# Side-chain requirements of a minibinder against a CYTH domain protein

The target was a CYTH domain-containing protein from Eubacteriales, possibly a single domain of it, with the sequence: MEIERKFLVKSCPSDIEKYSFISMEQTYISTSPTIRLRRENEKFVLTVKGSGLLSREEFELEITKEQYDNLILKRETPFVVKKRYKIPLYDNLVAELDVYDGELKGLKTVEVEFNTESEANGFVSPSWFGEDVTMDRRYKNTSLSIYGIPK

The starting design was a helical minibinder of 87 residues: RRRRRRKLRKMMDKIEEALESSDDPPEAKAGVLEQLRQIFAQFDEEEDDDDDDDEDVEQLLDIMEDILKVIMEQLEERRRRRRRRRR

Predicted structure:
């Protein structure tokens, strides 16, 4: 079970470069059900997600490059390319700041994962977070990959 | 097409058997099995519509076969690592 909230970014932290990042390239071999292939630096990951917005069942499995290369032949979407920064917040929470590139260049989102829905609902976002888009399906990565940045 | 569904169901049975024979916690086993069943249920429900495009069904079957094969390979790798730790 994955419990997360997603926001647009009002302003990037001025010291973003002091944080490490993961280069990500992802595509979908199915959007319903959601079956995602992602490269994270040199790591390859298969993900299957259940339905939901705030809370979703999730199955995640690290796979080999050979497995990844064979599976991506069945991709249904363009690749989403982004860098993910992990920025510590209060209460051991972590902001996952995504800076998109390619066809989504200009988009920035930030996600925070929680252990419980109560913690998610009580979360007080930092001032650099923008609009809460957790319930806006247009900002799910499957929608972004197909339709681009919402207008 | 019915043969591919039987093959996929047999692969699911083997995954369930491998998980049941492991020392993993029951919660972890139930979680993996439930996720796989949910994927399979979505696939079976789409198949009930006989009017639909056969190419879409075949594509989903190909995807499911590849995914289940990858899962079986990774479960076998976990078994090898566990056996080596016991030595």
């Amino acid at each position: 079970m994955e419990i997360e909230r997603k926001f647009l970014v009002k302003s990037c932290p001025s010291d973003i470069e002091k944080y490490s990042f993961i280069s990500m390239e992802q595509t979908y071999i199915s959007t319903s059900p959601t079956i995602r292939l992602r490269r994270e630096n040199e790591k390859f990951v298969l993900t299957v997600k259940g339905s939901g917005l705030l809370s979703r069942e999730e199955f995640e499995l690290e796979i080999t490059k050979e497995q990844y290369d064979n599976l991506i032949l069945k991709r249904e979407t363009p690749f989403v390319v982004k860098k993910r920064y992990k920025i510590p917040l209060y209460d051991n929470l972590v902001a996952e700041l995504d800076v998109y590139d390619g066809e989504l260049k200009g988009l920035k989102t930030v996600e925070v994962e929680f252990n419980t829905e109560s913690e998610a609902n009580g979360f007080v976002s930092p001032s650099w977070f923008g609009e809460d888009v957790t319930m806006d399906r247009r900002y799910k990565n499957t929608s972004l990959s197909i339709y681009g940045i919402p207008k | 097409r019915r043969r591919r569904r039987r093959k996929l169901r047999k692969m699911m049975d083997k995954i369930e058997e491998a998980l049941e024979s492991s020392d993993d916690p029951p919660e972890a086993k139930a979680g993996v099995l439930e996720q796989l069943r949910q994927i399979f249920a979505q696939f079976d429900e789409e198949e009930d519509d006989d009017d639909d495009d056969d190419e879409d069904v075949e594509q989903l079957l190909d995807i499911m076969e590849d995914i289940l094969k990858v899962i079986m390979e990774q479960l076998e790798e976990r078994r090898r690592r566990r056996r080596r730790r016991r030595r």

The site combined target strands (I29, I35, V48, F59, L61, I63), a loop (P33) and a helical stretch (Q67, L71, K74). Binder helix 2 lay against target P33, V48 and F59, while helix 3 reached from the strands to the helical stretch.

All complexes were modeled, and all binding outcomes are predictions drawn from them, not measurements. Each variant was made from the best design so far, the incumbent, and replaced it only by ranking higher.

## Helix 3 and the surrounding binder surface

The first variant, E73M, replaced a helix 3 glutamate that hydrogen-bonded to target Q67. It was predicted to impair binding. No reliable complex emerged, perhaps because methionine is a poor partner for a glutamine amide.

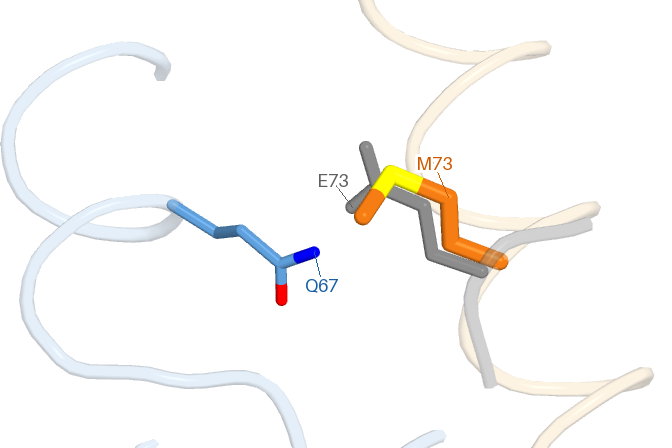
E73M near target Q67, with the old side chain in gray, the new one in orange and target residues in blue. Only one of the repeated predictions is pictured each time, with dashes for its possible hydrogen bonds; the text follows the consensus of the predictions, so the two can differ.

A30I enlarged a helix 2 residue that had no consistent contact with the target. The variant ranked about level with the incumbent and was not kept. I30 also stayed clear of the target, and new packing elsewhere (binder L36, L60 and I67 on target F59, P33 and L46, respectively) brought no evident advantage.

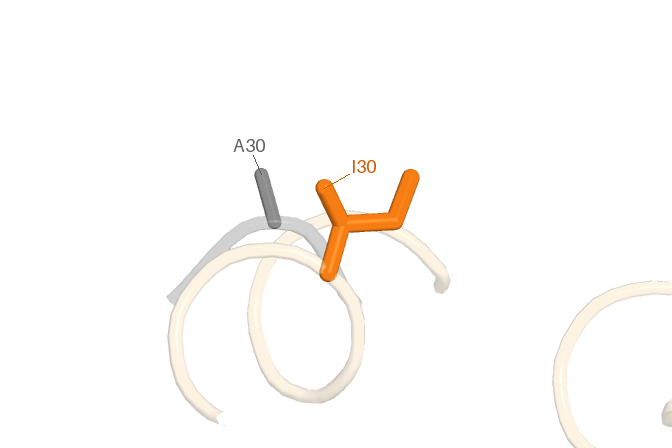
A30I, with the old binder laid onto the new pose and no target residue close enough to draw.

E46K, D62A, I63A and V70Y were introduced together. Binder E46 lay in a loop without steady contacts, D62 grazed target K74, I63 rested on target I29 and K74, and V70 on target I63, Q67 and L71. The result was a large predicted loss, with no dependable pose. Shrinking one packing residue while enlarging another may have spoiled the fit, although no single substitution could be blamed.

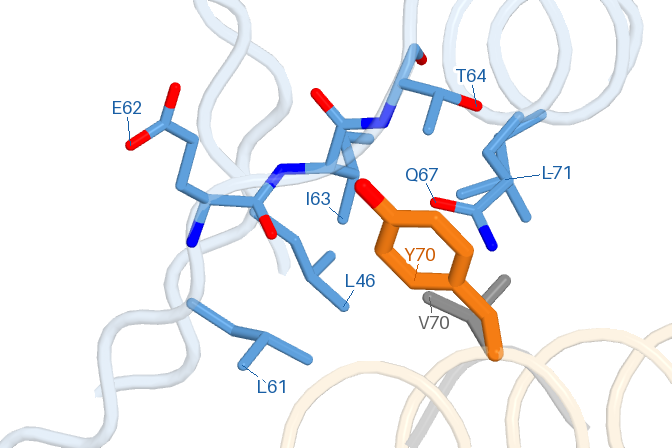
V70Y laid onto the earlier pose, among target L61, I63, Q67 and L71.

I71F put an aromatic ring in place of the helix 3 isoleucine lying against target F59 and L61. It ranked lower. The binder could not be placed with confidence, suggesting that the ring was too bulky or rigid for this hydrophobic patch.

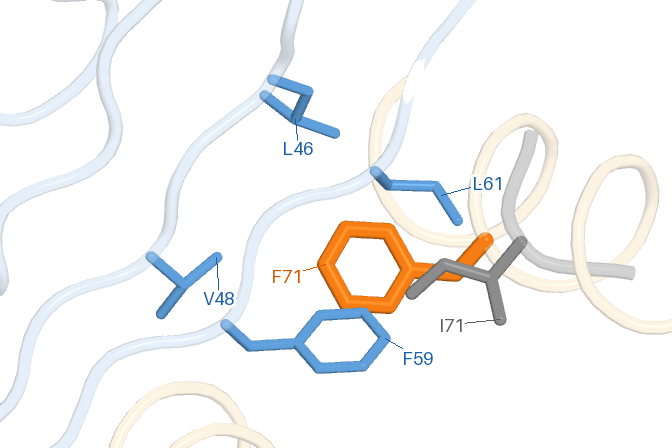
I71F beside target L46, V48, F59 and L61.

D66Y replaced the helix 3 aspartate that formed a salt bridge with target K74. It came out behind in the prediction and gave no trustworthy complex. The likely cost was the negative charge, which tyrosine cannot offer the lysine.

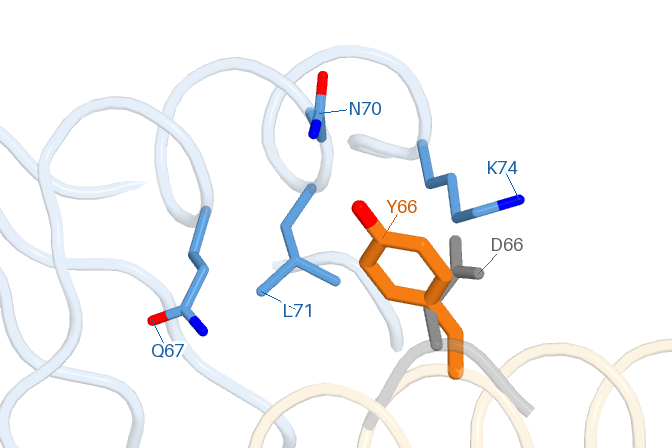
D66Y facing target Q67, N70, L71 and K74.

Another variant combined Q35W, D66M, V70L and E73L. Binder Q35, in helix 2, had lain on target F59 and hydrogen-bonded to the backbone of target E58; the other positions held the salt bridge to target K74 and contacts around target Q67. The variant was far inferior by the score, and its binding mode was unresolved. Giving up several polar interactions at once was a plausible cause.

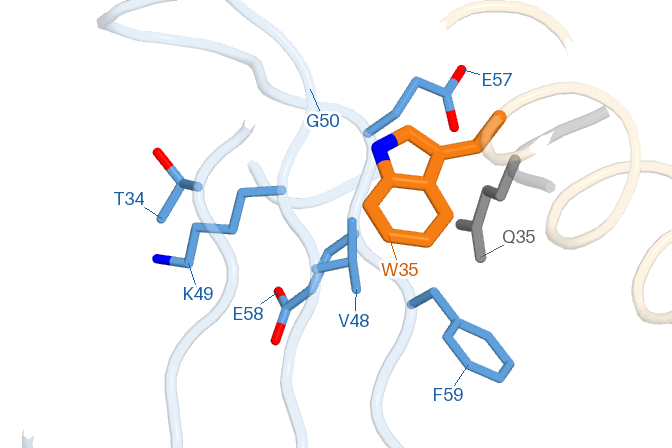
Q35W laid onto the earlier pose, near target V48, E58 and F59.

E46N neutralized the binder loop glutamate, which had no regular partner on the target. Predicted binding was essentially unchanged, and the incumbent stayed. N46 likewise made no lasting contact, so this charge seemed to matter little.

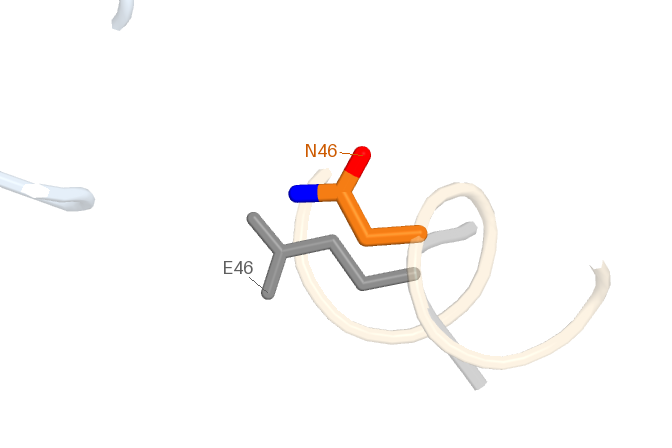
E46N, with the old binder laid onto the new pose and no target residue within drawing range.

V70N substituted an amide for the valine nestled among target I63, Q67 and L71. It ranked much lower, with no credible pose. Asparagine is close to valine in size, but it is costly to bury without hydrogen-bond partners and favors helices poorly; either property could have been responsible.

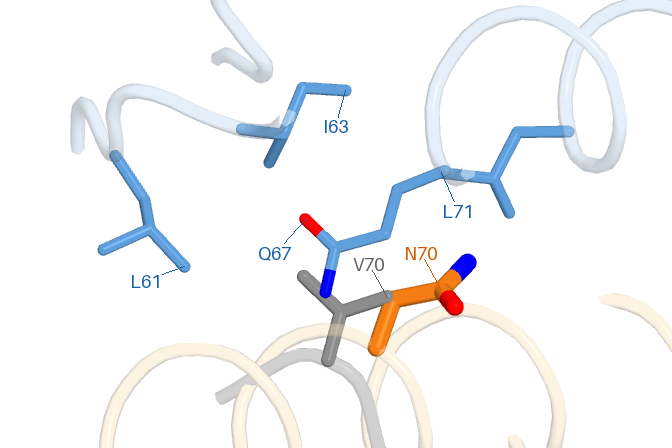
V70N among target L61, I63, Q67 and L71.

## Helix 2 and the target's strands and loops

K14T, V32I, Q42E and I71L were tested as a set. Binder K14, in helix 1, made no steady contact, V32 touched target F59, Q42 touched target P33, and I71 lay on target F59 and L61. The set was predicted to impair binding severely. No convincing complex was obtained, so contacts could not explain the result or single out a cause.

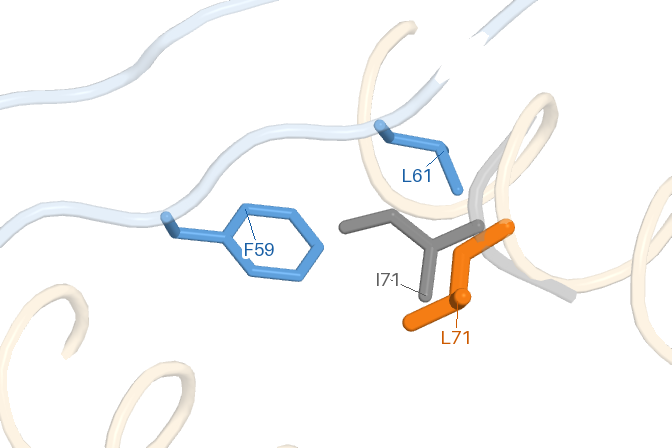
I71L next to target F59 and L61.

The next variant carried I39F, Q42N, V70K and E73Q. Binder I39 had packed against target V48 and Q42 against target P33, while V70 and E73 both met target Q67. It fell far behind in the prediction, and its placement was uncertain. A lysine in the largely hydrophobic surroundings of position 70 was one possible reason among several.

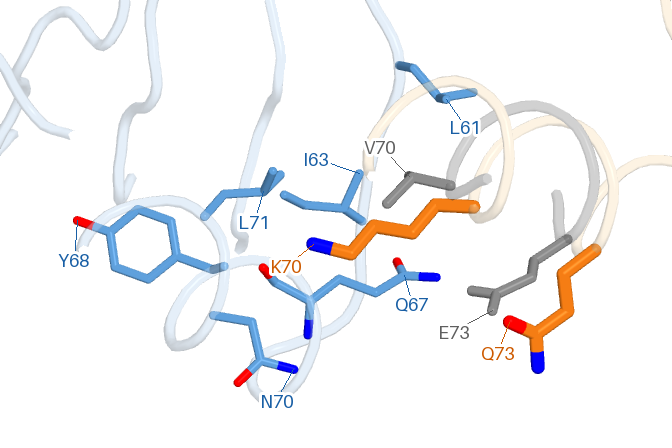
V70K and E73Q laid onto the earlier pose, near target I63, Q67, N70 and L71.

Q42E alone gave a negative charge to the helix 2 residue resting on target P33. It was predicted to improve binding and became the incumbent. E42 hydrogen-bonded to the backbone of target S51, a role well suited to a carboxylate. Binder L36, Q38 and I39 also gained packing on target F59, E57 and K49, respectively, so the benefit may have come from helix 2 seating more closely.

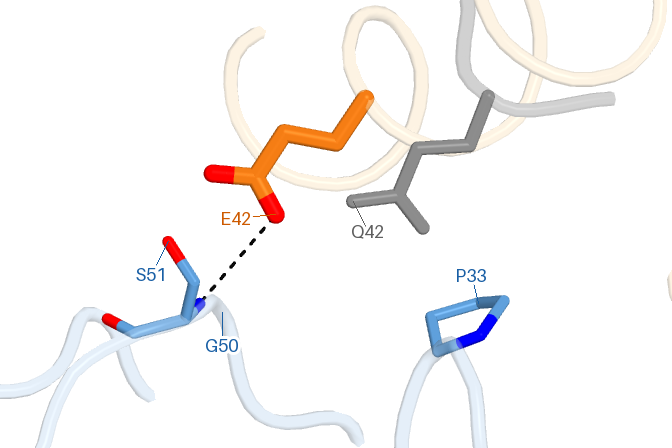
Q42E near target P33, G50 and S51.

## The core and flank of helix 3

F43Q, D62L, I67Y and E73D were then made on the Q42E background. Binder F43 had contacted target P33, D62 had brushed target K74, I67 had sat on target I29, I35 and L46, and E73 had bonded to target Q67. A large predicted loss followed, without a reliable pose. Tyrosine may have crowded the aliphatic cluster, but its effect was not separable from the others.

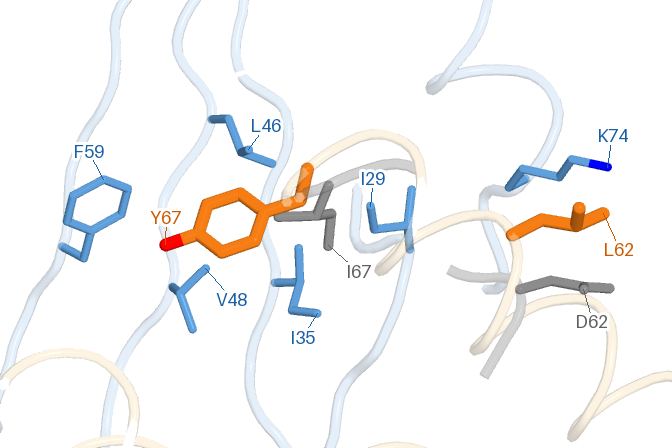
I67Y and D62L with target I29, I35, L46 and K74.

D66L exchanged the salt-bridge partner of target K74 for a leucine. The variant ranked far lower and could not be docked convincingly. Together with D66Y, this suggested that hydrophobic contact could not stand in for the charge pair.

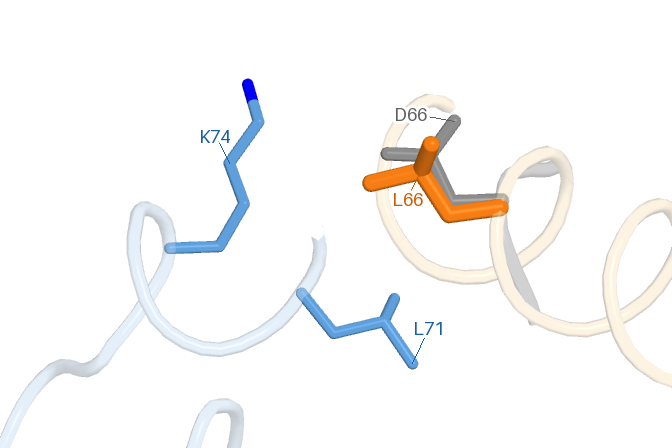
D66L opposite target L71 and K74.

I71L, now on its own, moved the branch point of a side chain that in the incumbent lay on target F59. It was far superior by the score and was carried forward with Q42E. L71 only grazed target L61, but the whole pose shifted. Binder Q35 gained packing on target V48, I39 met target P33, and Q74 hydrogen-bonded to the backbone of target E62. The bond from binder Q35 to target E58 was lost, as was the packing of binder L36 and Q38.

Leucine probably let the helices settle differently, in a way that phenylalanine had not. Both I71L and Q42E had belonged to an earlier set that ranked far lower, showing how a combination can mask useful substitutions.

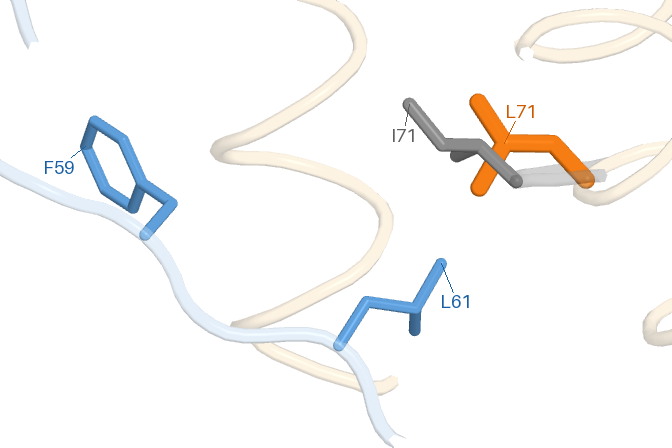
I71L alongside target F59 and L61.

## Contacts from target L61 to K74, and the binder scaffold

A28P placed a proline in helix 2, where alanine touched target L61. It was inferior by the score and was not retained. P28 contacted target F59 and L61, and binder V32 and L36 gained packing, but binder Q35 lost its hold on target V48 and F59. That loss may have outweighed the additions.

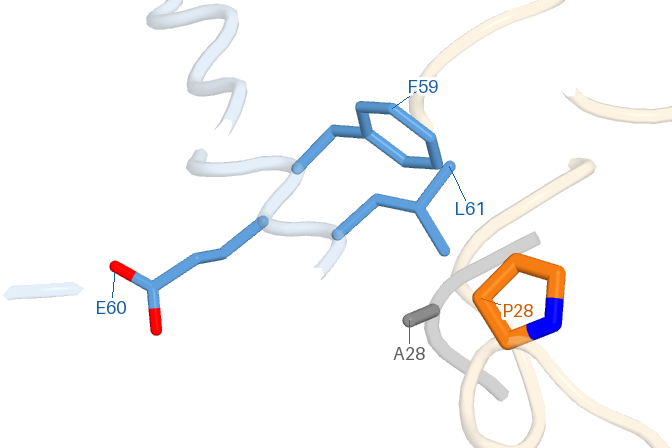
A28P against target F59, E60 and L61.

I63V shortened the binder isoleucine that lay against target I29 and K74. It was predicted to impair binding greatly, and no well-defined complex remained. Although only a methyl group was removed, the longer side chain was apparently needed to fill this space.

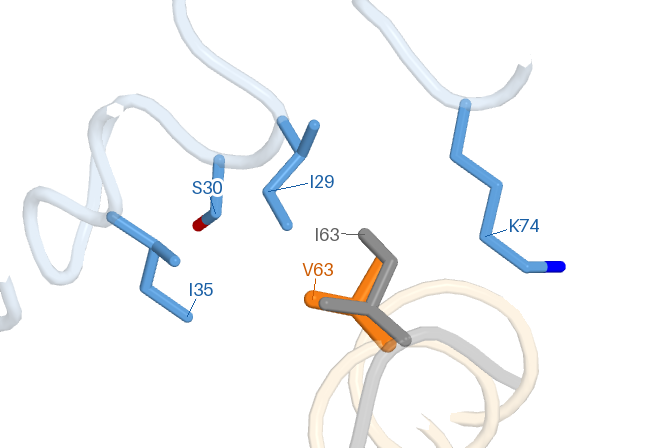
I63V near target I29, S30, I35 and K74.

A18I added bulk to a helix 1 position with no persistent target contact. The variant ranked lower. I18 did not engage the target either, so the contacts offered no explanation; disturbed packing within the binder was a possibility.

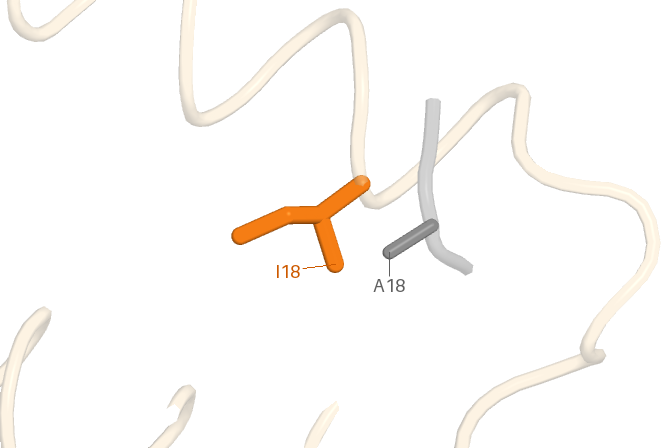
A18I, with the old binder laid onto the new pose and no target residue near enough to show.

D62K reversed the charge of a helix 3 residue in only marginal contact with target K74. It came out far behind in the prediction, with no secure pose. Repulsion between the lysines, close to the salt bridge of binder D66, was a reasonable inference.

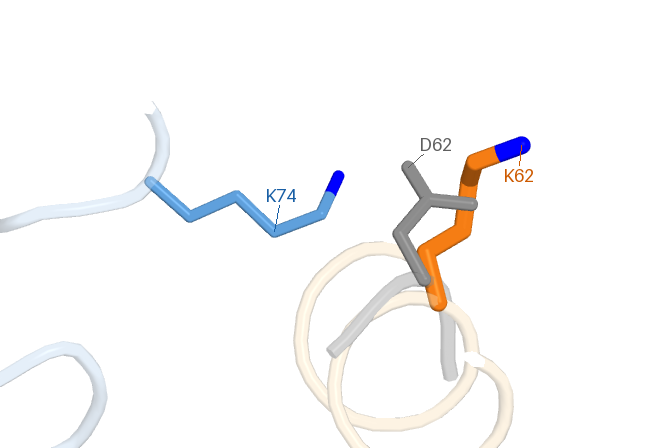
D62K near target K74.

K14T, A28P, Q35L and Q59R were applied together. Binder K14 had no steady partner, A28 touched target L61, Q35 lay on target V48 and F59, and Q59, in helix 3, skimmed target K74 and E76. The combination gave a predicted gain and became the incumbent.

T14 remained out of contact, while P28 lay along target F59, E60 and L61. L35 covered target V48, K49, G50 and F59. R59 formed a salt bridge with target E76 and hydrogen bonds to the backbone of target I29 and K74. Leucine may have secured the patch that glutamine lost with A28P alone, and arginine had the reach and charge to anchor the other edge, but neither was tested separately.

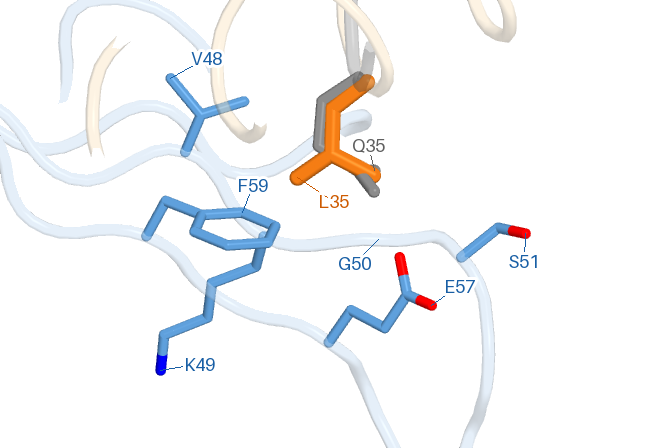
Q35L with target V48, K49, G50 and F59.

## The interface as a whole

The best design carried K14T, A28P, Q35L, Q42E, Q59R and I71L. It ranked far above the start, with a confidently predicted interface, although the E42 hydrogen bond was no longer among its contacts.

Its sequence was: RRRRRRKLRKMMDTIEEALESSDDPPEPKAGVLELLRQIFAEFDEEEDDDDDDDEDVERLLDIMEDILKVLMEQLEERRRRRRRRRR

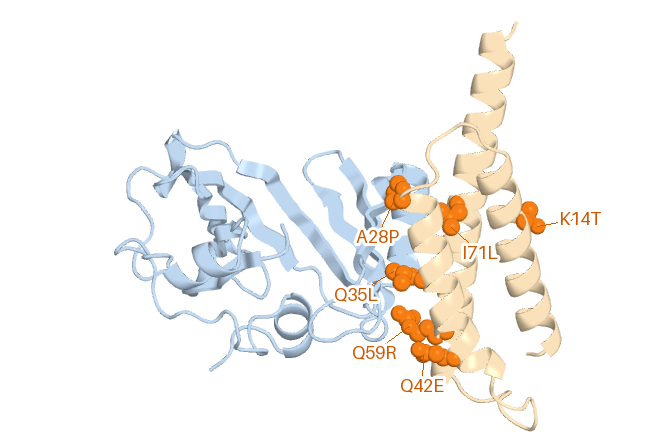
The final complex, with the target in pale blue, the binder in pale orange and side chains that differ from the start as orange spheres.

The predictions favored closely fitted aliphatic side chains at the center of the interface: binder I63 against target I29 and K74, I67 against target I35 and L46, and V70 beside target Q67. Binder I39 and L60 covered target P33. At position 71, leucine was preferred to isoleucine, apparently through its effect on the pose.

Around this core, they favored complementary polar groups: binder D66 for target K74, E73 and Q74 for target Q67, and glutamate at position 42. Binder L35 over target V48 and F59, R59 beside target E76, and P28 were supported only as a group.

The changes to avoid, by the same predictions, were a shorter side chain at binder position 63, a positive charge at 62, loss of the carboxylate at 66 or 73, a polar residue at 70, an aromatic ring at 71, added bulk at 18, and proline at 28 on its own.